Interviewer: Which surface of the target, ribosome maturation factor RimM, does this minibinder cover?

Designer: Mainly a patch of strands and loops toward the C-terminus, where hydrophobic side chains lie among acidic ones. The structures are predictions, and every verdict on binding is computed from their interfaces rather than measured.

Interviewer: Here is the target sequence: MEFLFLGTIVGTKGLNGTLKVEPETNVSIKENAIVKIGFSLRYSEEYTIEKYKTTHSGYNHLKLVGINSIDEAKALIEKGVFVHEKFVEDIEKDDSYQILSDYEVIDASSNSRVGTCIGKVENPGNDLILVKTPKGEFFIPLVDMFVKFIDNKGKKIFVNLISGLLE

And here is the starting binder: QRRRRRLTRREYKLLLRSAARALFESSEAGDISREMAEFLIQILDNALGILGESGEFSPEEVRARRRRYYRVLQ

Predicted starting complex, target first:
Amino acid sequence: MEFLFLGTIVGTKGLNGTLKVEPETNVSIKENAIVKIGFSLRYSEEYTIEKYKTTHSGYNHLKLVGINSIDEAKALIEKGVFVHEKFVEDIEKDDSYQILSDYEVIDASSNSRVGTCIGKVENPGNDLILVKTPKGEFFIPLVDMFVKFIDNKGKKIFVNLISGLLE
Amino acid sequence: QRRRRRLTRREYKLLLRSAARALFESSEAGDISREMAEFLIQILDNALGILGESGEFSPEEVRARRRRYYRVLQ
Repeated sequence: MEFLFLGTIVGTKGLNGTLKVEPETNVSIKENAIVKIGFSLRYSEEYTIEKYKTTHSGYNHLKLVGINSIDEAKALIEKGVFVHEKFVEDIEKDDSYQILSDYEVIDASSNSRVGTCIGKVENPGNDLILVKTPKGEFFIPLVDMFVKFIDNKGKKIFVNLISGLLE
Repeated sequence: QRRRRRLTRREYKLLLRSAARALFESSEAGDISREMAEFLIQILDNALGILGESGEFSPEEVRARRRRYYRVLQ
């Protein structure tokens, strides 16, 4: 018996009970799939999916049979979504393993070197880079607000730092 | 055969700690936008959900931590 963790319910969309899910993996789910929703697989309740739609916003939209109002949807916020693997379409393997390894990480505002990228790692909703610094290892989200640009010729990653990010 | 590089349980704990530190310190320092705060909270929610599934945190701890994260937006 294998359940796949799809992601976490983080909010609502509109007024009809549609949920915003921050996905761990972007997979297609068969129609009328059965899911368990709870803080863990052990502490979960069963629901039937009406619709599960991937988006380009970093959130997927989930409509459940029987959840038809914003109040009902809000009761599910913070809970995880688990689906039996039999309802999952095949997942394409990601080719990004070890991408960006050994790139220099540069503070975009000061142009100072802050560390070395160990590599790109997968995280629900967005990829991360793992950066080794003299203070330790830290994650930086691989999105435009934190990674300003990547110079592949020079093997440099320019990042936007905020207080507490690389402490 | 290639394998996708995913976070280990130790790495999820590191992500949770570091993202929370970034969220709270940058909010106090005033160098975070609402968009950045919302994004960090999404990362925190995901890590917390995974760690909650593994038994690292009780449901009560998960709820308490989520309330603290979202309070930054208020």

How do they fit together?

Designer: The binder's arginine-rich opening loop lies by target V121 and E122. Its first helix runs from target F139 to the segment around G164, and its second covers target P141, M145 and F146. Each mutant changes the binder and is compared with the incumbent, the best design so far.

Interviewer: What does M36Q do in the second helix?

Designer: It is expected to leave affinity about the same. Methionine rests against target M145, F146 and I162. Glutamine gives up I162 but hydrogen-bonds to the backbone of M145, perhaps an even trade. The starting design stays.

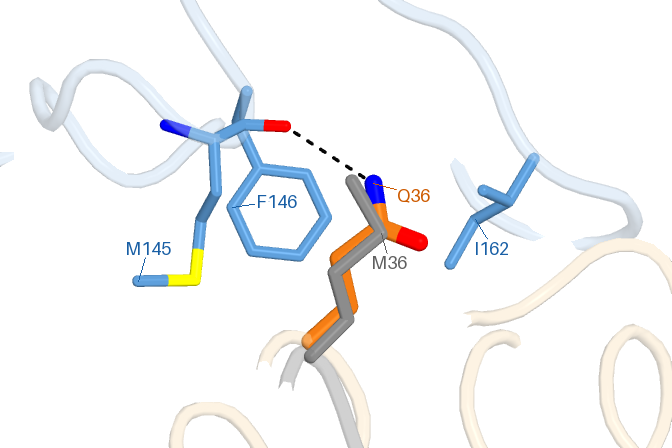
M36Q beside target M145, F146 and I162, with the old side chain gray, the new one orange and target residues blue. The close-ups each come from a single predicted structure, whose polar contacts are dashed; the description keeps to bonds found in a majority of the models.

Interviewer: And R2P, in the opening loop?

Designer: Predicted affinity holds steady. Arginine touches target D95, whereas proline finds no lasting partner, so that contact seems dispensable.

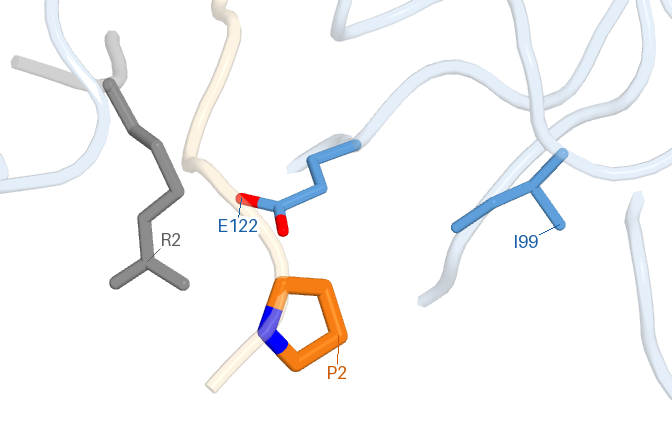
R2P with target I99 and E122.

Interviewer: What about histidine there, R2H?

Designer: Again, no real difference in affinity is expected. Histidine also lets go of target D95, while binder L7 reaches target N123 in a shifted pose. Neither replacement is kept.

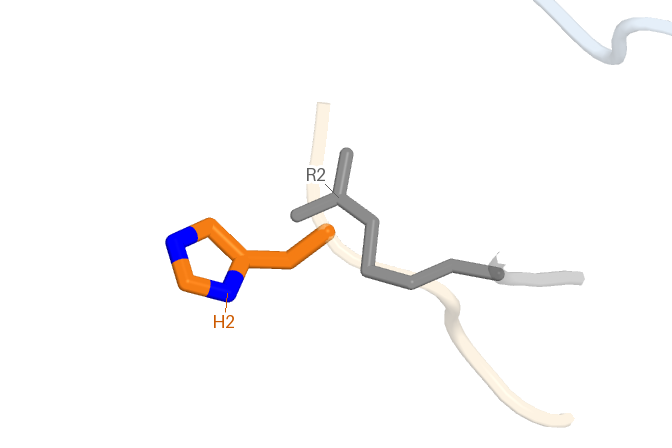
R2H, with no target residue near enough to draw.

Interviewer: How does S18N fare in the first helix?

Designer: This change is expected to enhance affinity, and the mutant becomes the incumbent. Serine only grazes target G164. Asparagine lies against target F138 and hydrogen-bonds to the backbone of F139, and binder L7 gains target N123 as the pose adjusts. The longer amide side chain probably reaches a strand backbone that serine cannot.

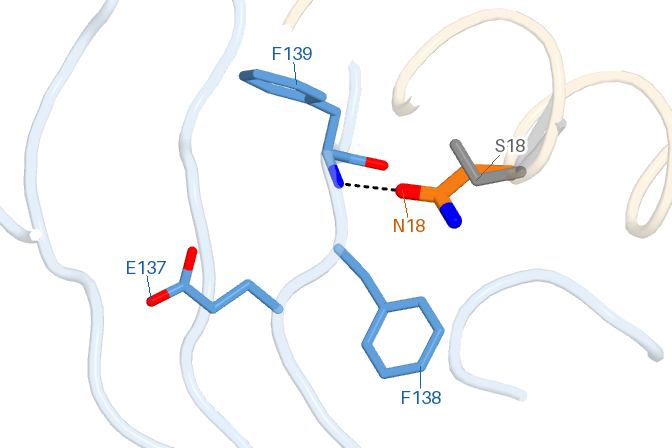
S18N beside target E137, F138 and F139.

Interviewer: One helical turn back, what comes of L15V?

Designer: It is expected to reduce affinity, so leucine stays. Leucine spans target L128 and F139, but the shorter valine reaches only F139. The pose moves, parting binder L7 from target L128 and breaking the backbone hydrogen bond between binder R5 and target E122. Leucine's reach appears to help seat this end of the binder.

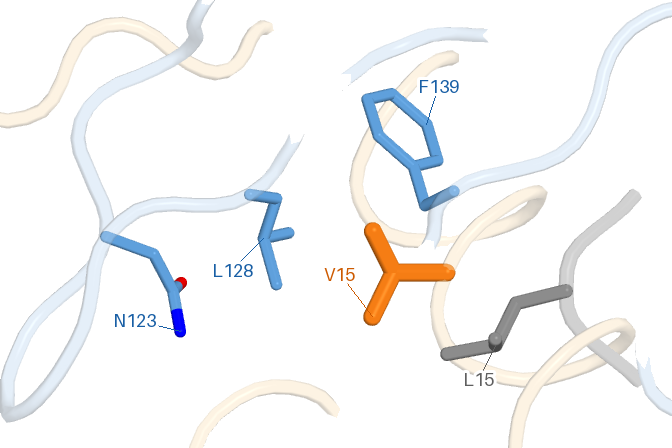
L15V with target N123, L128 and F139.

Interviewer: How does M36Q behave with binder N18 in place?

Designer: Expected affinity is level with the incumbent's, and the change is set aside. Both side chains touch target M145 and F146, and glutamine adds its bond to the M145 backbone. Binder F39 loses target F146, as it does in the earlier M36Q mutant, which may offset that bond.

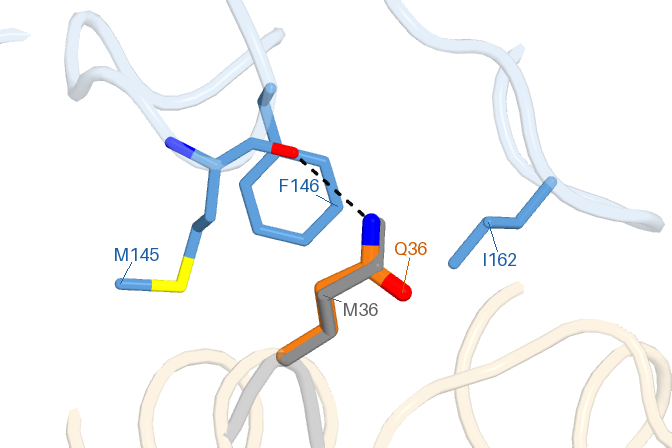
M36Q near target M145, F146 and I162.

Interviewer: Suppose R5G, T8S, N18Q and E25K come together?

Designer: The set is predicted to be neutral for affinity and is not carried forward. In the first helix, Q18 preserves the bond to the target F139 backbone, and K25 forms a salt bridge with target E167. In the loop, G5 loses the contact with target V121 and the backbone bond to E122, while S8 drops a faint touch on target N26. Gains and losses may cancel.

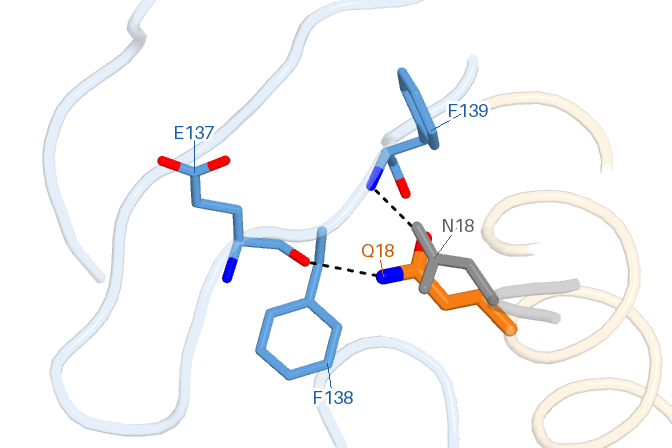
N18Q beside target E137, F138 and F139.

Interviewer: What does the charge reversal E11K do, early in the first helix?

Designer: Little happens to predicted affinity, and the incumbent stands. Lysine keeps glutamate's contact with target F139, adds V121 and hydrogen-bonds to the backbone of E122. Binder R5 loses its own bond to that target residue, so the contacts look more rearranged than strengthened.

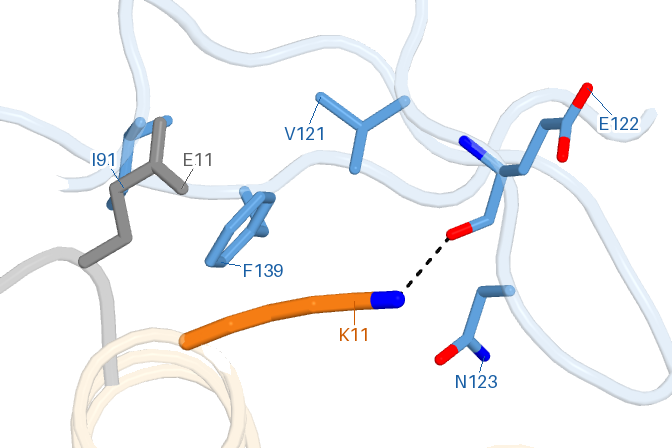
E11K among target V121, E122, N123 and F139.

Interviewer: And T8S by itself?

Designer: Affinity is expected to stay where it is. This loop threonine only brushes target N26, and serine has no stable contact, so there seems little to lose. Threonine remains.

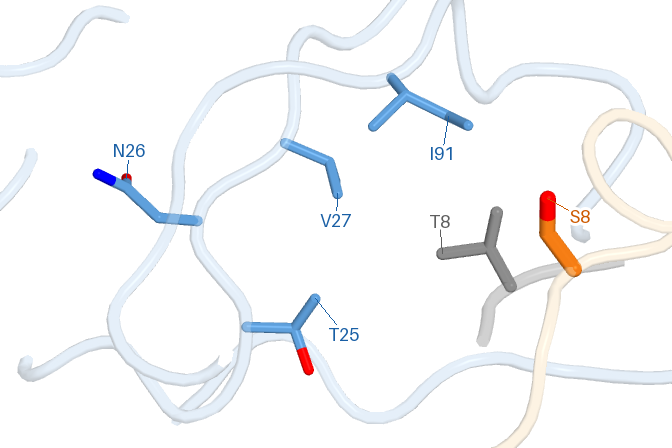
T8S with target T25, N26, V27 and I91.

Interviewer: What about R9F, at the start of the first helix?

Designer: It is expected neither to enhance nor to reduce affinity, and is not kept. Neither arginine nor phenylalanine engages the target steadily here, so the ring apparently has nothing to bury itself against.

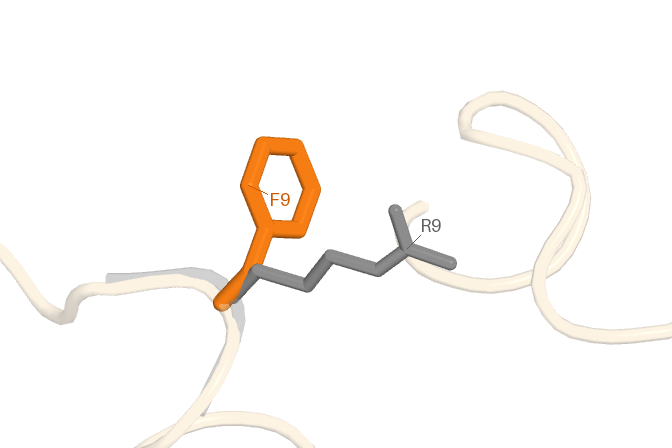
R9F, with no target residue within drawing range.

Interviewer: How does E25K do alone?

Designer: Enhanced affinity is expected, and K25 joins N18 in the incumbent. Both side chains lie along target S163 and G164, but glutamate puts a negative charge near target E167, whereas lysine makes a salt bridge with it. Turning repulsion into attraction is the likely reason, although binder R9 also gains a hydrogen bond to target Y59. The accompanying changes in the earlier K25 mutant presumably mask this benefit.

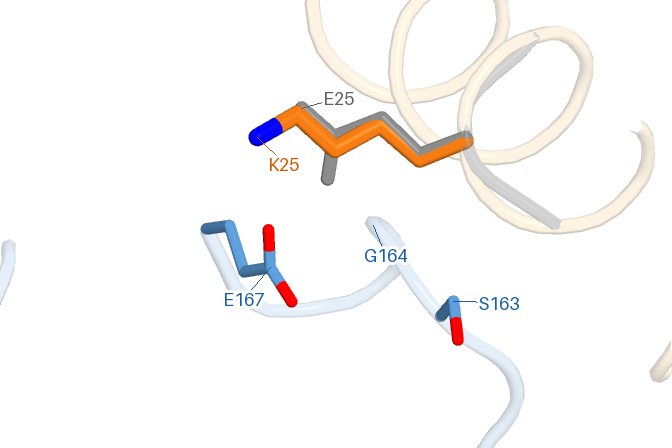
E25K beside target S163, G164 and E167.

Interviewer: What follows from R10N, N18R, R21N and E35L together?

Designer: Predicted affinity is essentially unchanged, so none is adopted. N10 loses a salt bridge with target E24. R18 stays against target F138 but bonds to the backbone of E137 instead of F139. N21 keeps a bond to the target E167 backbone and adds G164, and L35 touches target M145 as glutamate does. The target's backbone seems to accept more than one arrangement of polar partners.

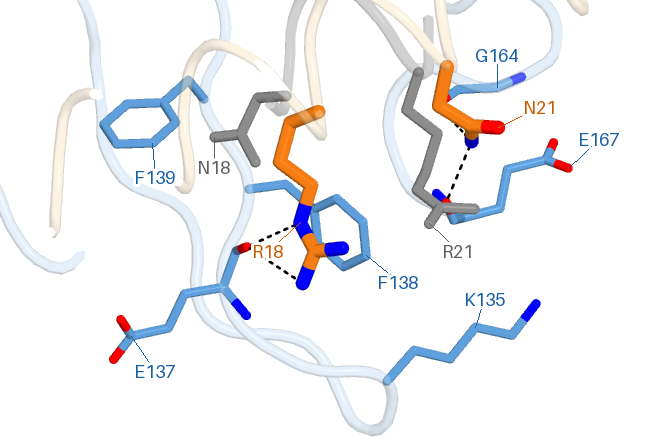
N18R and R21N with target E137, F138, F139, G164 and E167.

Interviewer: And the combination of R2Y, R10Q, E35K and F39Y?

Designer: That mutant is expected to reduce affinity and is dropped. Y2 meets target Y97 and K35 retains target M145, but Q10 forfeits the bridge to target E24. In the second helix, Y39 loses target F146, and elsewhere binder L7 leaves target L128. A hydroxyl may suit the largely hydrophobic site at 39 poorly, but no single change can be blamed.

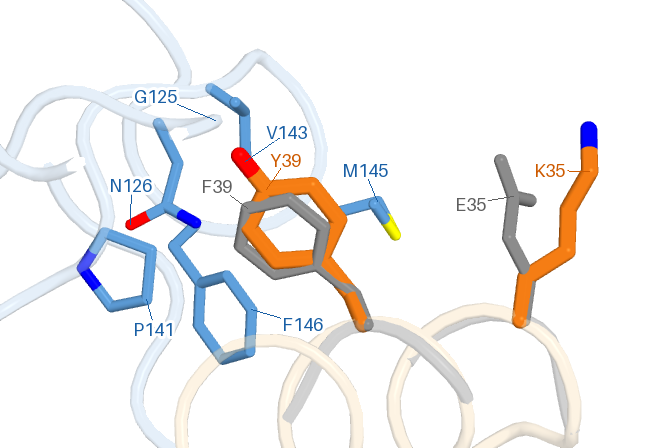
F39Y and E35K near target N126, P141, V143, M145 and F146.

Interviewer: What does T8S do on the present incumbent?

Designer: No appreciable effect on affinity is predicted, and threonine stays. Serine gives up a contact with target P23, and binder R9 loses its bond to target Y59, which suggests that neither matters much.

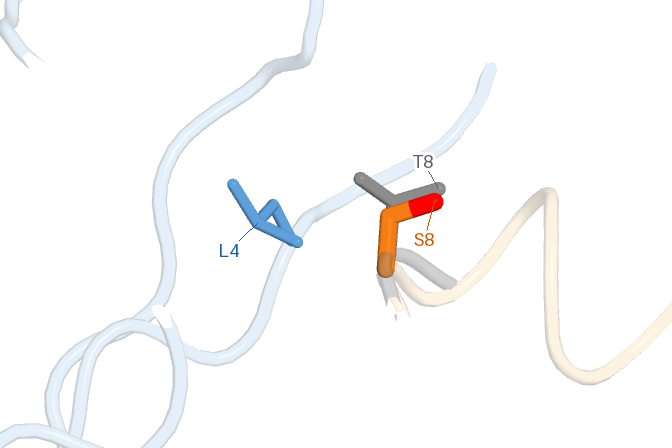
T8S with target L4.

Interviewer: How about R5K, R10M, A22Y and M36Q?

Designer: These are expected to reduce affinity sharply, so the incumbent remains. In the first helix, the small A22 touches target L165, whereas tyrosine also meets F146, I162 and S163, and the pose shifts. K5 loses the backbone bond to target E122, M10 loses the bridge to target E24, and Q36 trades target I162 for F146. Since M36Q alone is neutral on earlier incumbents, I suspect tyrosine's bulk crowds the helix out of place, though it is not tested alone.

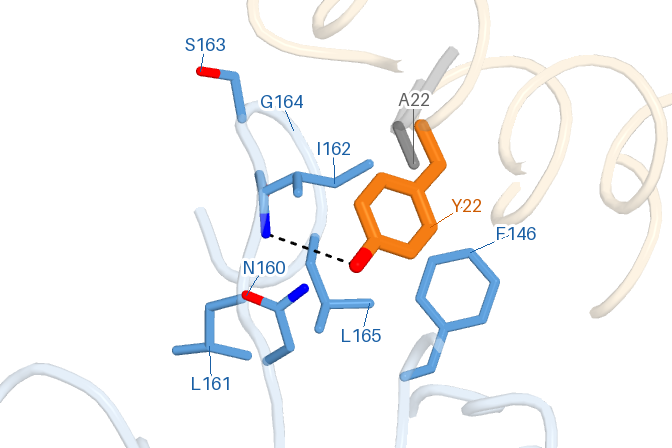
A22Y among target F146, I162, S163 and L165.

Interviewer: What is the result of R4Y, R5F, R9N and K25T?

Designer: Reduced affinity is expected, and the set is discarded. The loop aromatics only skim target E122, where R4 offers a salt bridge and R5 a backbone bond. N9 loses target G58 and Y59, and T25 cannot form the salt bridge to target E167. Removing positive charge beside these acidic residues plausibly contributes.

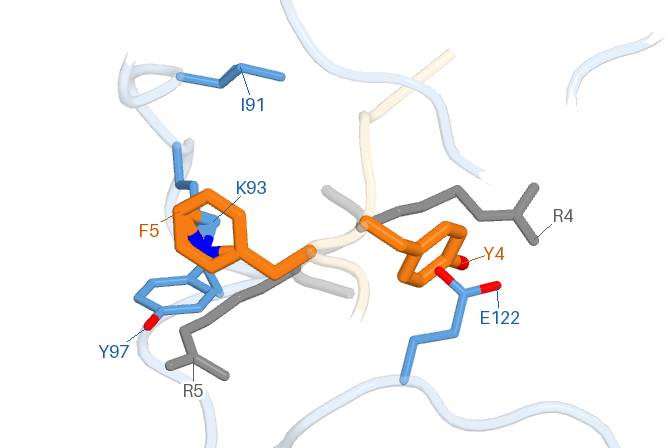
R5F and R4Y with target I91, K93, Y97 and E122.

Interviewer: And E11K, S26G, M36Q and F39V?

Designer: Together they are expected to enhance affinity, and all four enter the incumbent. Position 11 exchanges its contact with target F139 for a salt bridge to E137. G26 sheds serine's contact with target I162 but keeps the backbone bond to S163. Q36 bonds to the target M145 backbone and touches F146 in place of I162. V39 releases target N126 while still covering P141, V143, M145 and F146. E11K and M36Q are each neutral on earlier incumbents, so the gain may come from the smaller residues at 26 and 39 or from the combination.

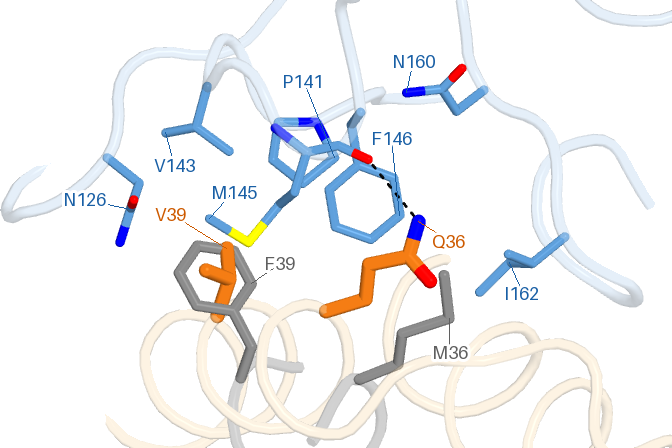
F39V and M36Q beside target P141, V143, M145, F146 and I162.

Interviewer: What does R3P do in the opening loop?

Designer: Expected affinity is much the same, and arginine is retained. Neither residue holds on to the target. In the shifted pose, binder R10 gains a salt bridge with target D90, while binder R5 leaves target Y97.

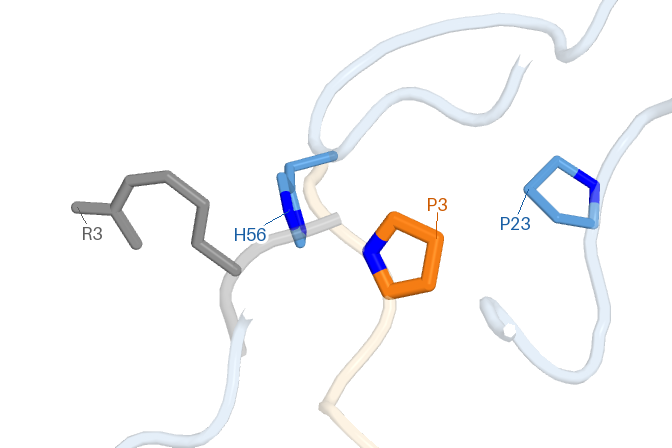
R3P with target P23 and H56.

Interviewer: Which design comes out best overall?

Designer: The one carrying E11K, S18N, E25K, S26G, M36Q and F39V, which together are expected to enhance affinity greatly over the start. Its interface is predicted with confidence.

Its sequence is: QRRRRRLTRRKYKLLLRNAARALFKGSEAGDISREQAEVLIQILDNALGILGESGEFSPEEVRARRRRYYRVLQ

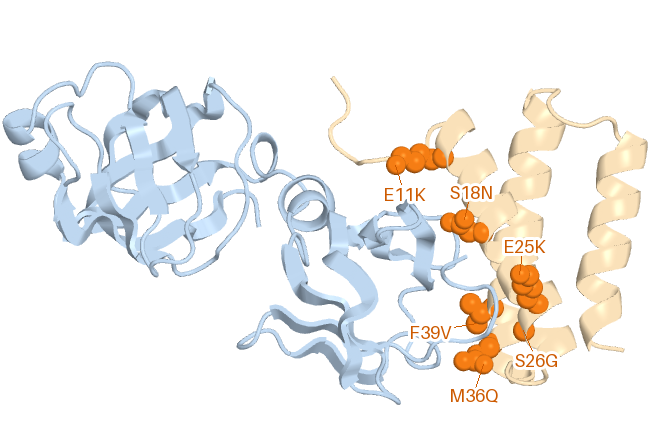
The whole final complex, with the target pale blue, the binder pale orange and side chains that differ from the start as orange spheres.

Interviewer: So what does this target want from a binder?

Designer: The predictions most clearly favor asparagine at binder position 18, reaching the backbone of target F139, and lysine at 25, facing target E167. Each helps as a single change. They also favor leucine over valine at 15, to span target L128 and F139.

The best model covers the hydrophobic patch around target P141 and F146 with binder V39, L40 and I43, and binder D31 hydrogen-bonds to target S163. Valine at 39 is supported only as part of a group, with glycine at 26, lysine at 11 opposite target E137, and glutamine at 36 by the target M145 backbone. Binder positions 2, 3, 8 and 9 tolerate the single changes tried.

Besides shortening binder L15, the things to avoid are less certain, because they come from combined mutants: tyrosine at 39, stripping the positive residues facing target E122 and E167, and a bulky ring at 22, where alanine already meets target L165.